# Helix against helix: a minibinder for a *Sphingobium* LprI family protein

A methionine, its flexible nonpolar side chain projecting from a helix, marked this site on a lysozyme inhibitor LprI family protein from *Sphingobium*. Other hydrophobic residues lay around it, with acidic groups nearby. The starting binder was a 64-residue protein of three helices. All structures and effects described here came from computational prediction, and real binding may differ.

Target sequence: MISLLLLSEVVRYAPPPCHEKGQAGEERCAAAELAKAEKRLSVAWSKAVQTLRDPARRNTTKAFGQTPINLLTTEQKSWRAWRDAHCDVMAYSMQGTSGEALVRYDCKTGMTLDRVRILEGVGAS

Starting binder: MEETVEERIARRFLRFGARAIREGDFDLARETMDLLERVFIEVVEGNEDLYERYRAIRRFLEER

Structure prediction before any mutation:
């Protein structure tokens, strides 16, 4: 009885739709989740750019090279470089173990989804 | 509240361990929990939902 209850609690987590077995299979599923997050990022980026090009929201600054889109583009490049470096550092904590790749993928996925949320807020006011 | 990156990683390990148990691979589940504990135990202990899930997996494995 108690083992059945514990098993029920354990399996109530809906695993991701990943039918590959073992550590290598989990790594491929984690990589696929990152790819999905990157697609969401691309969509959020396009919408943010479109929002900043809206004439009703266009800033009044006429300084060359410092448009809101240029500033966001610079921020995006800096963010991506930081994400990749940070996740390399985090994955190093599991260097030499089977968990290294999982940490790297999930770190990037988490940071990418956080960035999507930020980009979705562009122009929300 | 928003899930931190570390909490997301810990949740991945917990889900993988749970799947290993469902598939009957208790050694893999133990190995996964040992890795989680080695690096992320403070994260797990600081999040009530993660801690409850971690404890459920460990209790089940202790019976095996």
């Amino acid at each position: 009885m108690i083992s059945l209850l514990l098993l029920s609690e354990v399996v109530r987590y809906a695993p991701p739709p990943c039918h590959e077995k073992g550590q290598a299979g989990e790594e491929r599923c984690a990589a696929a989740e990152l790819a999905k997050a990157e697609k969401r990022l691309s969509v959020a980026w396009s919408k943010a750019v479109q929002t900043l090009r809206d004439p009703a929201r266009r800033n009044t600054t006429k300084a060359f090279g410092q448009t809101p889109i240029n500033l966001l583009t610079t921020e995006q490049k800096s963010w991506r470089a930081w994400r990749d470096a940070h996740c390399d550092v985090m994955a190093y904590s599991m260097q030499g173990t089977s968990g290294e790749a999982l940490v790297r993928y999930d770190c990037k996925t988490g940071m990418t989804l956080d960035r999507v949320r930020i980009l979705e807020g562009v122009g929300a006011s | 509240m928003e899930e931190t990156v570390e909490e997301r990683i810990a949740r991945r390990f917990l889900r993988f361990g749970a799947r290993a148990i469902r598939e009957g691979d208790f050694d893999l589940a133990r190995e996964t929990m040992d890795l989680l504990e080695r690096v992320f135990i403070e994260v797990v202990e600081g999040n009530e939902d993660l801690y409850e899930r971690y404890r459920a997996i460990r209790r089940f494995l202790e019976e095996r």

The binder's first helix set Val5, Glu6 and Ile9 against that methionine, target Met90, while its Arg12 and Arg19 reached acidic partners. Its second helix lay against target Met94, and its third met the target's N-terminal segment. Each variant carried substitutions in the binder and was compared with the working design, the best sequence up to that point.

## 1. Arg8Phe and Phe16Glu

Arg8Phe with Phe16Glu weakened predicted binding. Binder Arg8 had rested on target Thr109, and binder Phe16 on target Gly22 and Glu26. The variant could not be placed reliably, so its contacts were unknown. A new carboxylate beside target Glu26 may have been repelled, but neither substitution was tested alone.

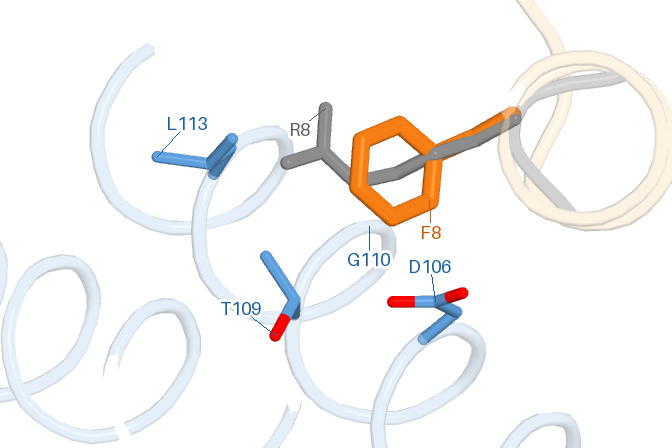
Arg8Phe overlaid on the earlier pose near target Asp106, Thr109 and Gly110, with the old side chain gray, the new one orange and target residues blue. Here and below, any dashes link polar atoms that lie close in one sampled model; only those that persist from model to model count as bonds in the text.

## 2. Val5Gly

The calculation disfavored Val5Gly. The binder's valine had nestled among target Met90, Cys107, Gly110 and Met111, and no dependable pose emerged without it. Glycine has no side chain to cover this nonpolar patch and also tends to destabilize helices, so either effect could have contributed.

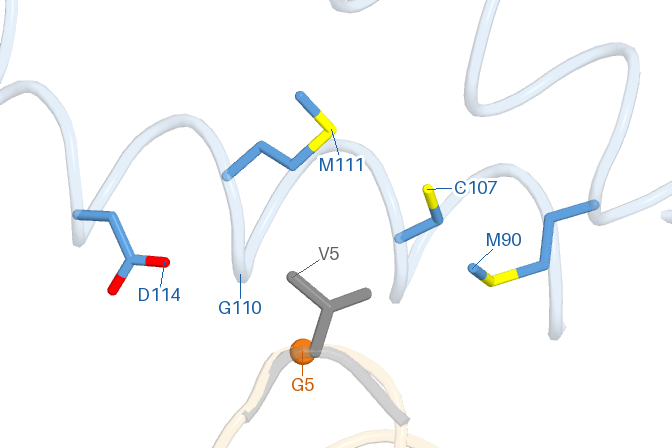
Val5Gly overlaid on the earlier pose beside target Met90, Cys107, Gly110 and Met111.

## 3. Ile9Met, Arg38Lys and Phe60Tyr

Predicted binding was weaker with Ile9Met, Arg38Lys and Phe60Tyr together. Binder Ile9 had sat among target Met90, Val103, Asp106 and Cys107. Binder Arg38 had only grazed target Ser93 and Thr97, and binder Phe60 had leaned on target Leu7. The variant's placement was uncertain. Losing a compact, branched side chain at the well-surrounded position 9 was a plausible cause, though not an isolated one.

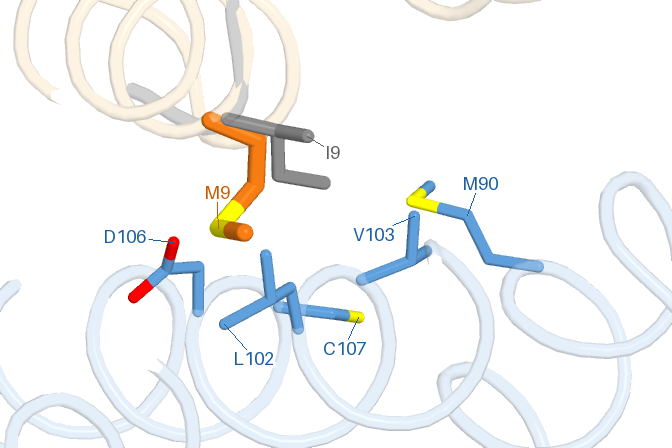
Ile9Met overlaid on the earlier pose among target Met90, Val103, Asp106 and Cys107.

## 4. Glu2Phe, Ile9Tyr and Arg19Tyr

The combination of Glu2Phe, Ile9Tyr and Arg19Tyr was disfavored by the calculation. Binder Glu2 had formed a salt bridge with target Arg117, while binder Arg19 had paired with target Glu26 and hydrogen-bonded to the backbone of target Cys18. No trustworthy complex was obtained. Tyrosine may have been too bulky for the space isoleucine had filled, but the two simultaneous changes of charge left the cause open.

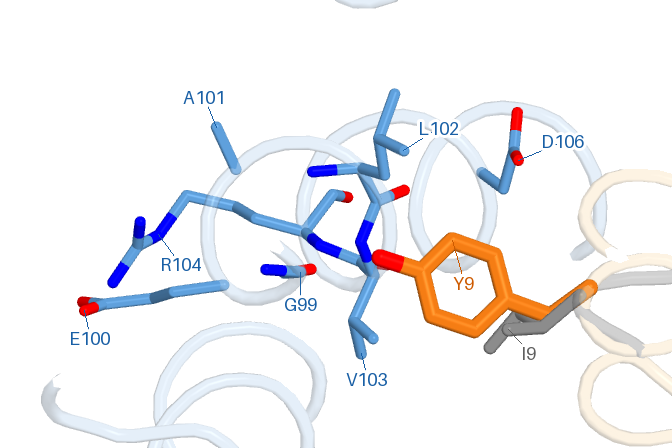
Ile9Tyr overlaid on the earlier pose near target Leu102, Val103 and Asp106.

## 5. Val5His

Val5His gave weaker predicted binding, and the binder's position could not be established. A larger, polar ring had replaced the valine that fitted between target Met90, Cys107, Gly110 and Met111. Taken with the glycine result, this suggested a preference for a modest nonpolar side chain.

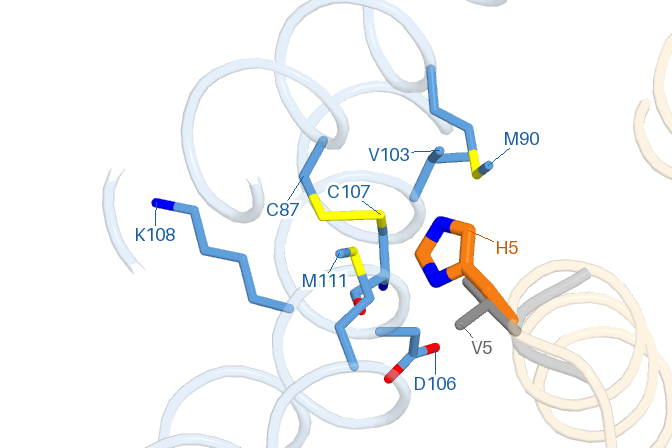
Val5His overlaid on the earlier pose near target Met90, Cys107 and Met111.

## 6. Arg12Phe

With Arg12Phe, predicted binding weakened. The binder's arginine had lain against target Ala30 and made salt bridges with target Glu26 and Asp106. The variant yielded no reliable arrangement, but a phenyl ring cannot pair with a carboxylate, and this acidic region probably lacked a counter-charge.

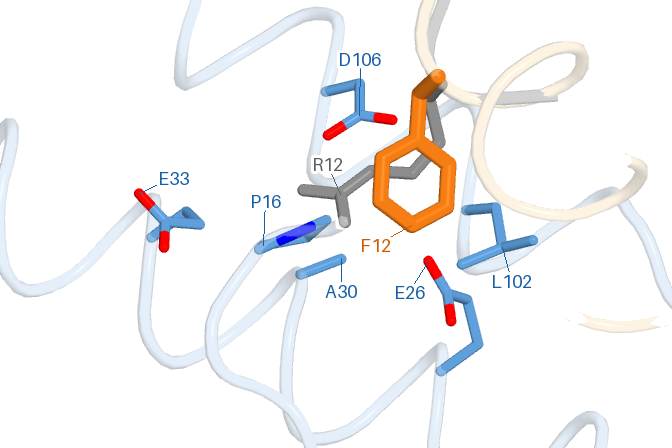
Arg12Phe overlaid on the earlier pose near target Glu26, Ala30 and Asp106.

## 7. Leu14Phe

Leu14Phe was disfavored by the calculation. Binder Leu14 had merely brushed target Tyr13, and the variant's pose was too uncertain to read. So marginal a contact did not explain the result, although the larger ring might have disturbed the binder's own packing.

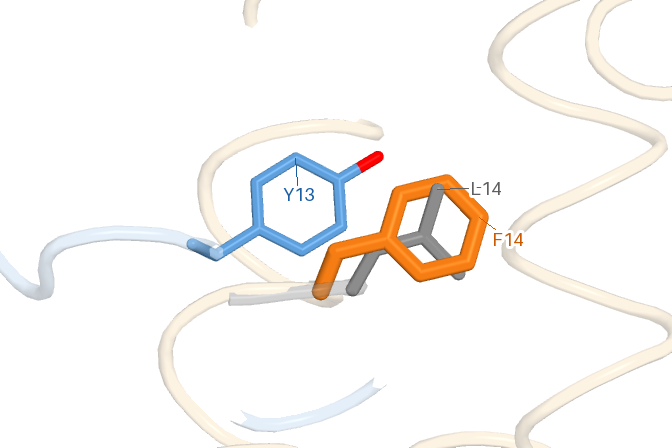
Leu14Phe overlaid on the earlier pose beside target Tyr13.

## 8. Arg12Val and Ala56Gly

Pairing Arg12Val with Ala56Gly led to weaker predicted binding. Binder Ala56 had made only glancing contact with target Leu6, Glu9 and Val10, and the new complex was poorly defined. Like phenylalanine, valine at position 12 offered no charge to the target's acidic groups, though a glycine in the third helix could also have been costly. The starting sequence remained the working design.

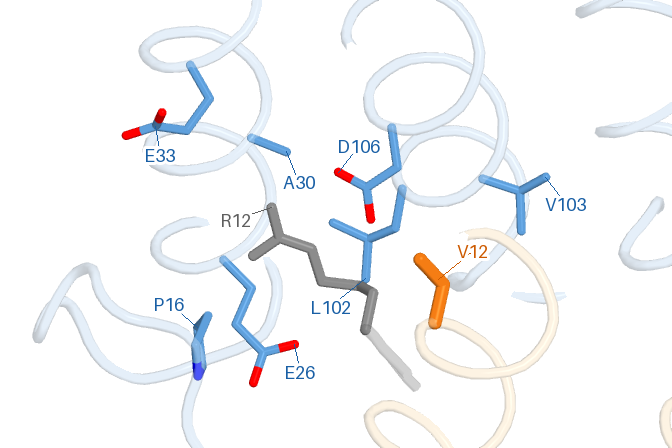
Arg12Val near target Glu26, Ala30 and Asp106.

## 9. Glu2Pro

Glu2Pro made predicted binding much stronger and was carried into the working design. The binder's glutamate had formed a salt bridge with target Arg117 but had also sat near the like charge of target Asp114. Proline scarcely touched Arg117. Farther along, binder Phe16 gained contact with target Leu102, binder Ala18 met target Ala14, and binder Arg22 hydrogen-bonded to the backbone of target Pro15.

The salt bridge was evidently dispensable. Relief of charge repulsion may have helped, as may proline's rigidity in the loop leading into the first helix.

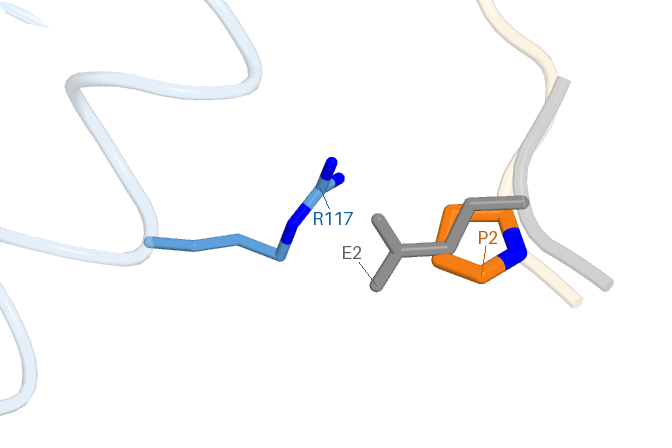
Glu2Pro beside target Arg117.

## 10. Phe40Tyr

The calculation strongly disfavored Phe40Tyr. Binder Phe40 had touched target Met94 and Val103, whereas tyrosine retained only Met94. Binder Ile9 also lost target Met90, and binder Phe13 lost target Leu102. The added hydroxyl was probably hard to accommodate in this nonpolar cluster and may have displaced its neighbors.

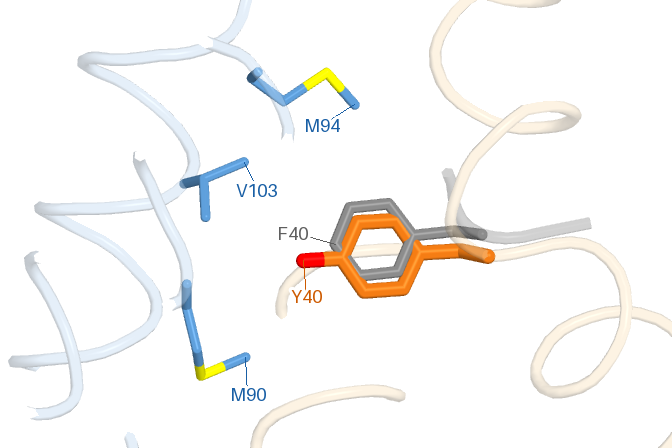
Phe40Tyr near target Met90, Met94 and Val103.

## 11. Glu23Asp and Phe60Glu

Predicted binding grew stronger with Glu23Asp and Phe60Glu, and both entered the working design. Binder Asp23 lay against target Lys21, as the glutamate had. Binder Phe60 had covered target Ser3, Leu6 and Leu7, but Glu60 found no lasting partner. Contacts of binder Arg15, Ala18 and Ile21 with target Pro15, Ala14 and Val10, respectively, also disappeared.

These losses did not explain the gain, and neither substitution could be credited alone. They did suggest that gripping the target's N-terminal segment was unnecessary.

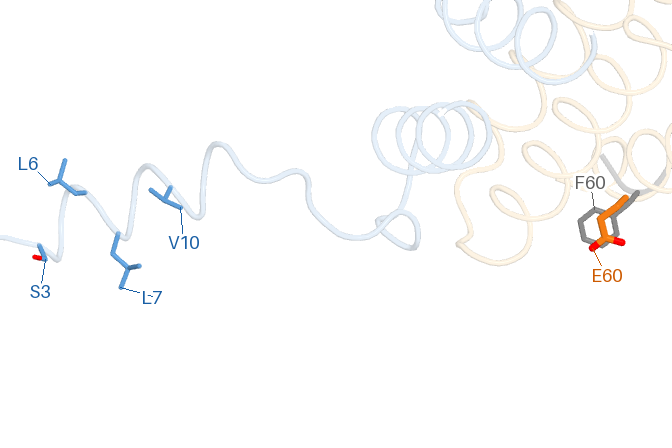
Phe60Glu with target Ser3, Leu6, Leu7 and Val10.

## 12. Val5Thr

Val5Thr weakened predicted binding. Of the patch that the binder's valine had covered, threonine kept target Cys107 and gave up Met90, Gly110 and Met111. The two side chains are nearly the same shape, with a hydroxyl in place of a methyl, so nonpolar character appeared to matter as well as size.

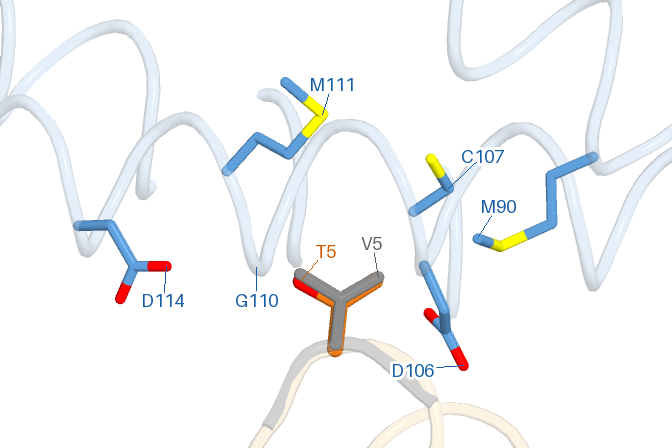
Val5Thr near target Met90, Cys107, Gly110 and Met111.

## 13. Leu28Tyr

Predicted binding was much weaker with Leu28Tyr. Binder Leu28 had rested on target Gly22, while the tyrosine lay against target Glu26. Binder Arg8 lost its packing on target Asp106 and Thr109, and binder Arg12 lost its packing on Glu26. With binder Phe16 and Arg19 already at Glu26, another large side chain may have crowded the area and shifted the first helix.

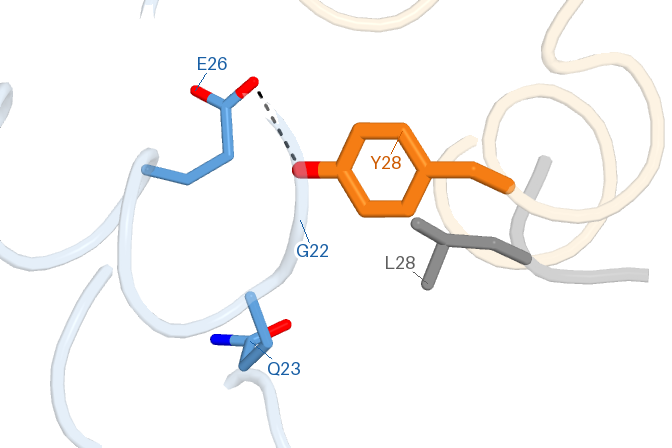
Leu28Tyr near target Gly22, Gln23 and Glu26.

## 14. Phe26Tyr

Phe26Tyr left predicted binding essentially unchanged and was not retained. Neither ring at this binder position made persistent contact with the target. The hydroxyl that had been costly at position 40 was tolerated here, presumably because it lay outside the interface.

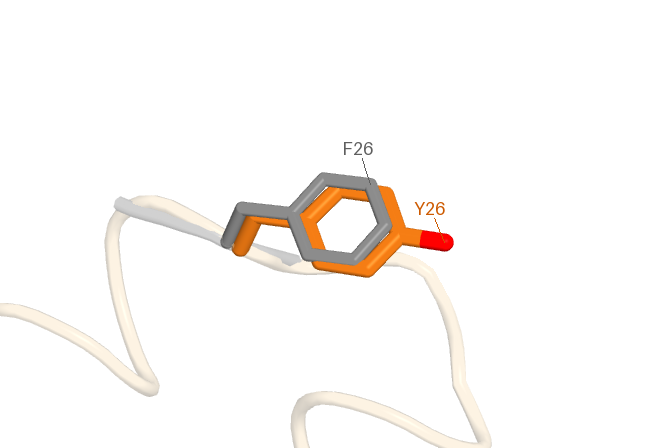
Phe26Tyr, with no target residue close enough to be drawn.

## 15. Phe16Val, Asp23Glu and Tyr51Trp

The calculation disfavored the variant combining Phe16Val, Asp23Glu and Tyr51Trp. Binder Phe16 had spanned target Gly22, Gln23, Glu26 and Leu102, but valine reached only Glu26, on which binder Arg12 no longer packed. Binder position 23 kept its contact with target Lys21, and position 51 had no stable target contact before or after. Surface left uncovered by the smaller side chain might have contributed, but the three effects could not be separated.

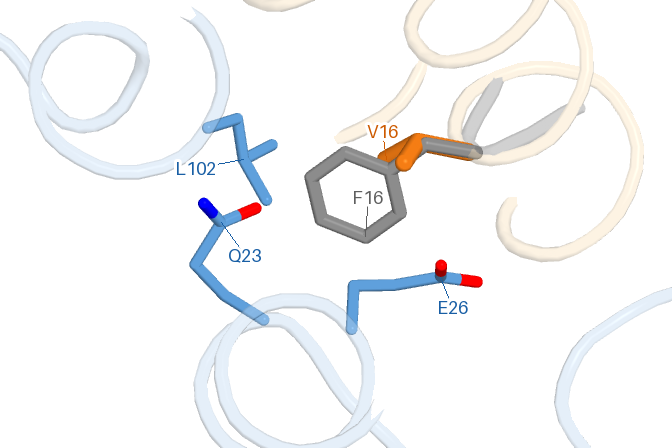
Phe16Val, with the old binder overlaid on the new pose, near target Gln23, Glu26 and Leu102.

## 16. Phe16Val, Arg19Asn and Leu28Tyr

Together, Phe16Val, Arg19Asn and Leu28Tyr strengthened predicted binding, and all were kept. Binder Val16 again touched only target Glu26. Binder Arg19 had made a salt bridge with Glu26 and a hydrogen bond to the backbone of target Glu20, whereas Asn19 hydrogen-bonded to Glu26. Binder Tyr28 now lay on target Gly22 and Gln23. Binder Arg12 lost both its packing and its salt bridge with Glu26, but stayed paired with target Asp106.

Leu28Tyr had been strongly disfavored alone, and Phe16Val had belonged to a disfavored variant. Smaller side chains at positions 16 and 19 may have made room for the tyrosine, which in turn covered surface vacated by phenylalanine. Arg19Asn was never tested separately, so its share remained unknown.

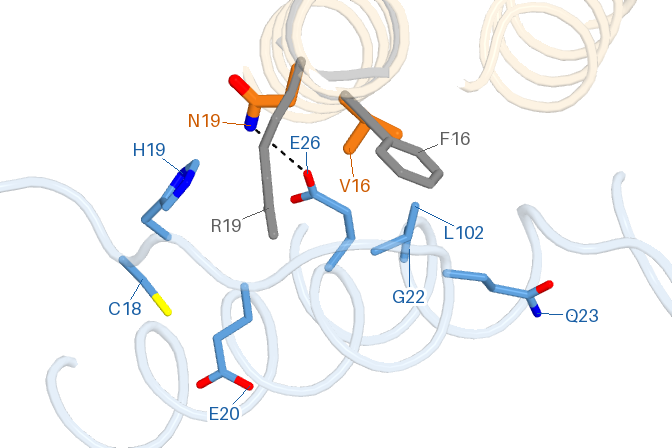
Arg19Asn and Phe16Val near target Gly22, Gln23, Glu26 and Leu102.

## The resulting design

Variant 16 was the best design overall, with a confidently modelled interface and much stronger predicted binding than the starting sequence. It carried Glu2Pro, Phe16Val, Arg19Asn, Glu23Asp, Leu28Tyr and Phe60Glu.

Final binder: MPETVEERIARRFLRVGANAIRDGDFDYARETMDLLERVFIEVVEGNEDLYERYRAIRRELEER

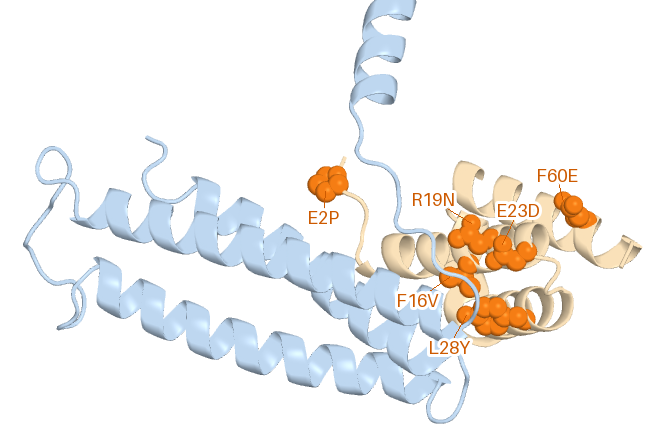
The final complex, with the target pale blue, the binder pale orange and the side chains that differ from the start shown as orange spheres.

## What the predictions favored

The predictions favored a nonpolar core built on the binder's first helix. Val5 covered target Met90, Cys107, Gly110 and Met111, where glycine, histidine and threonine were all disfavored. Ile9 lay between target Met90 and Val103, although its replacements were tested only in combinations. Phe13, never varied, covered target Met94, Leu102 and Val103. From the binder's second helix, Leu35, Val39 and Phe40 gathered around target Met94.

Beside this core, the calculation preferred arginine at binder position 12, paired with target Asp106, and proline over glutamate at position 2. Around target Gly22, Gln23 and Glu26, it favored binder Val16, Asn19 and Tyr28 as a set. Packing on the target's N-terminal segment appeared expendable.

The changes to avoid, by these predictions, were a hydroxyl at binder position 5 or 40, a nonpolar replacement for Arg12, phenylalanine at position 14, and tyrosine at position 28 while the bulky Phe16 and Arg19 remained in place.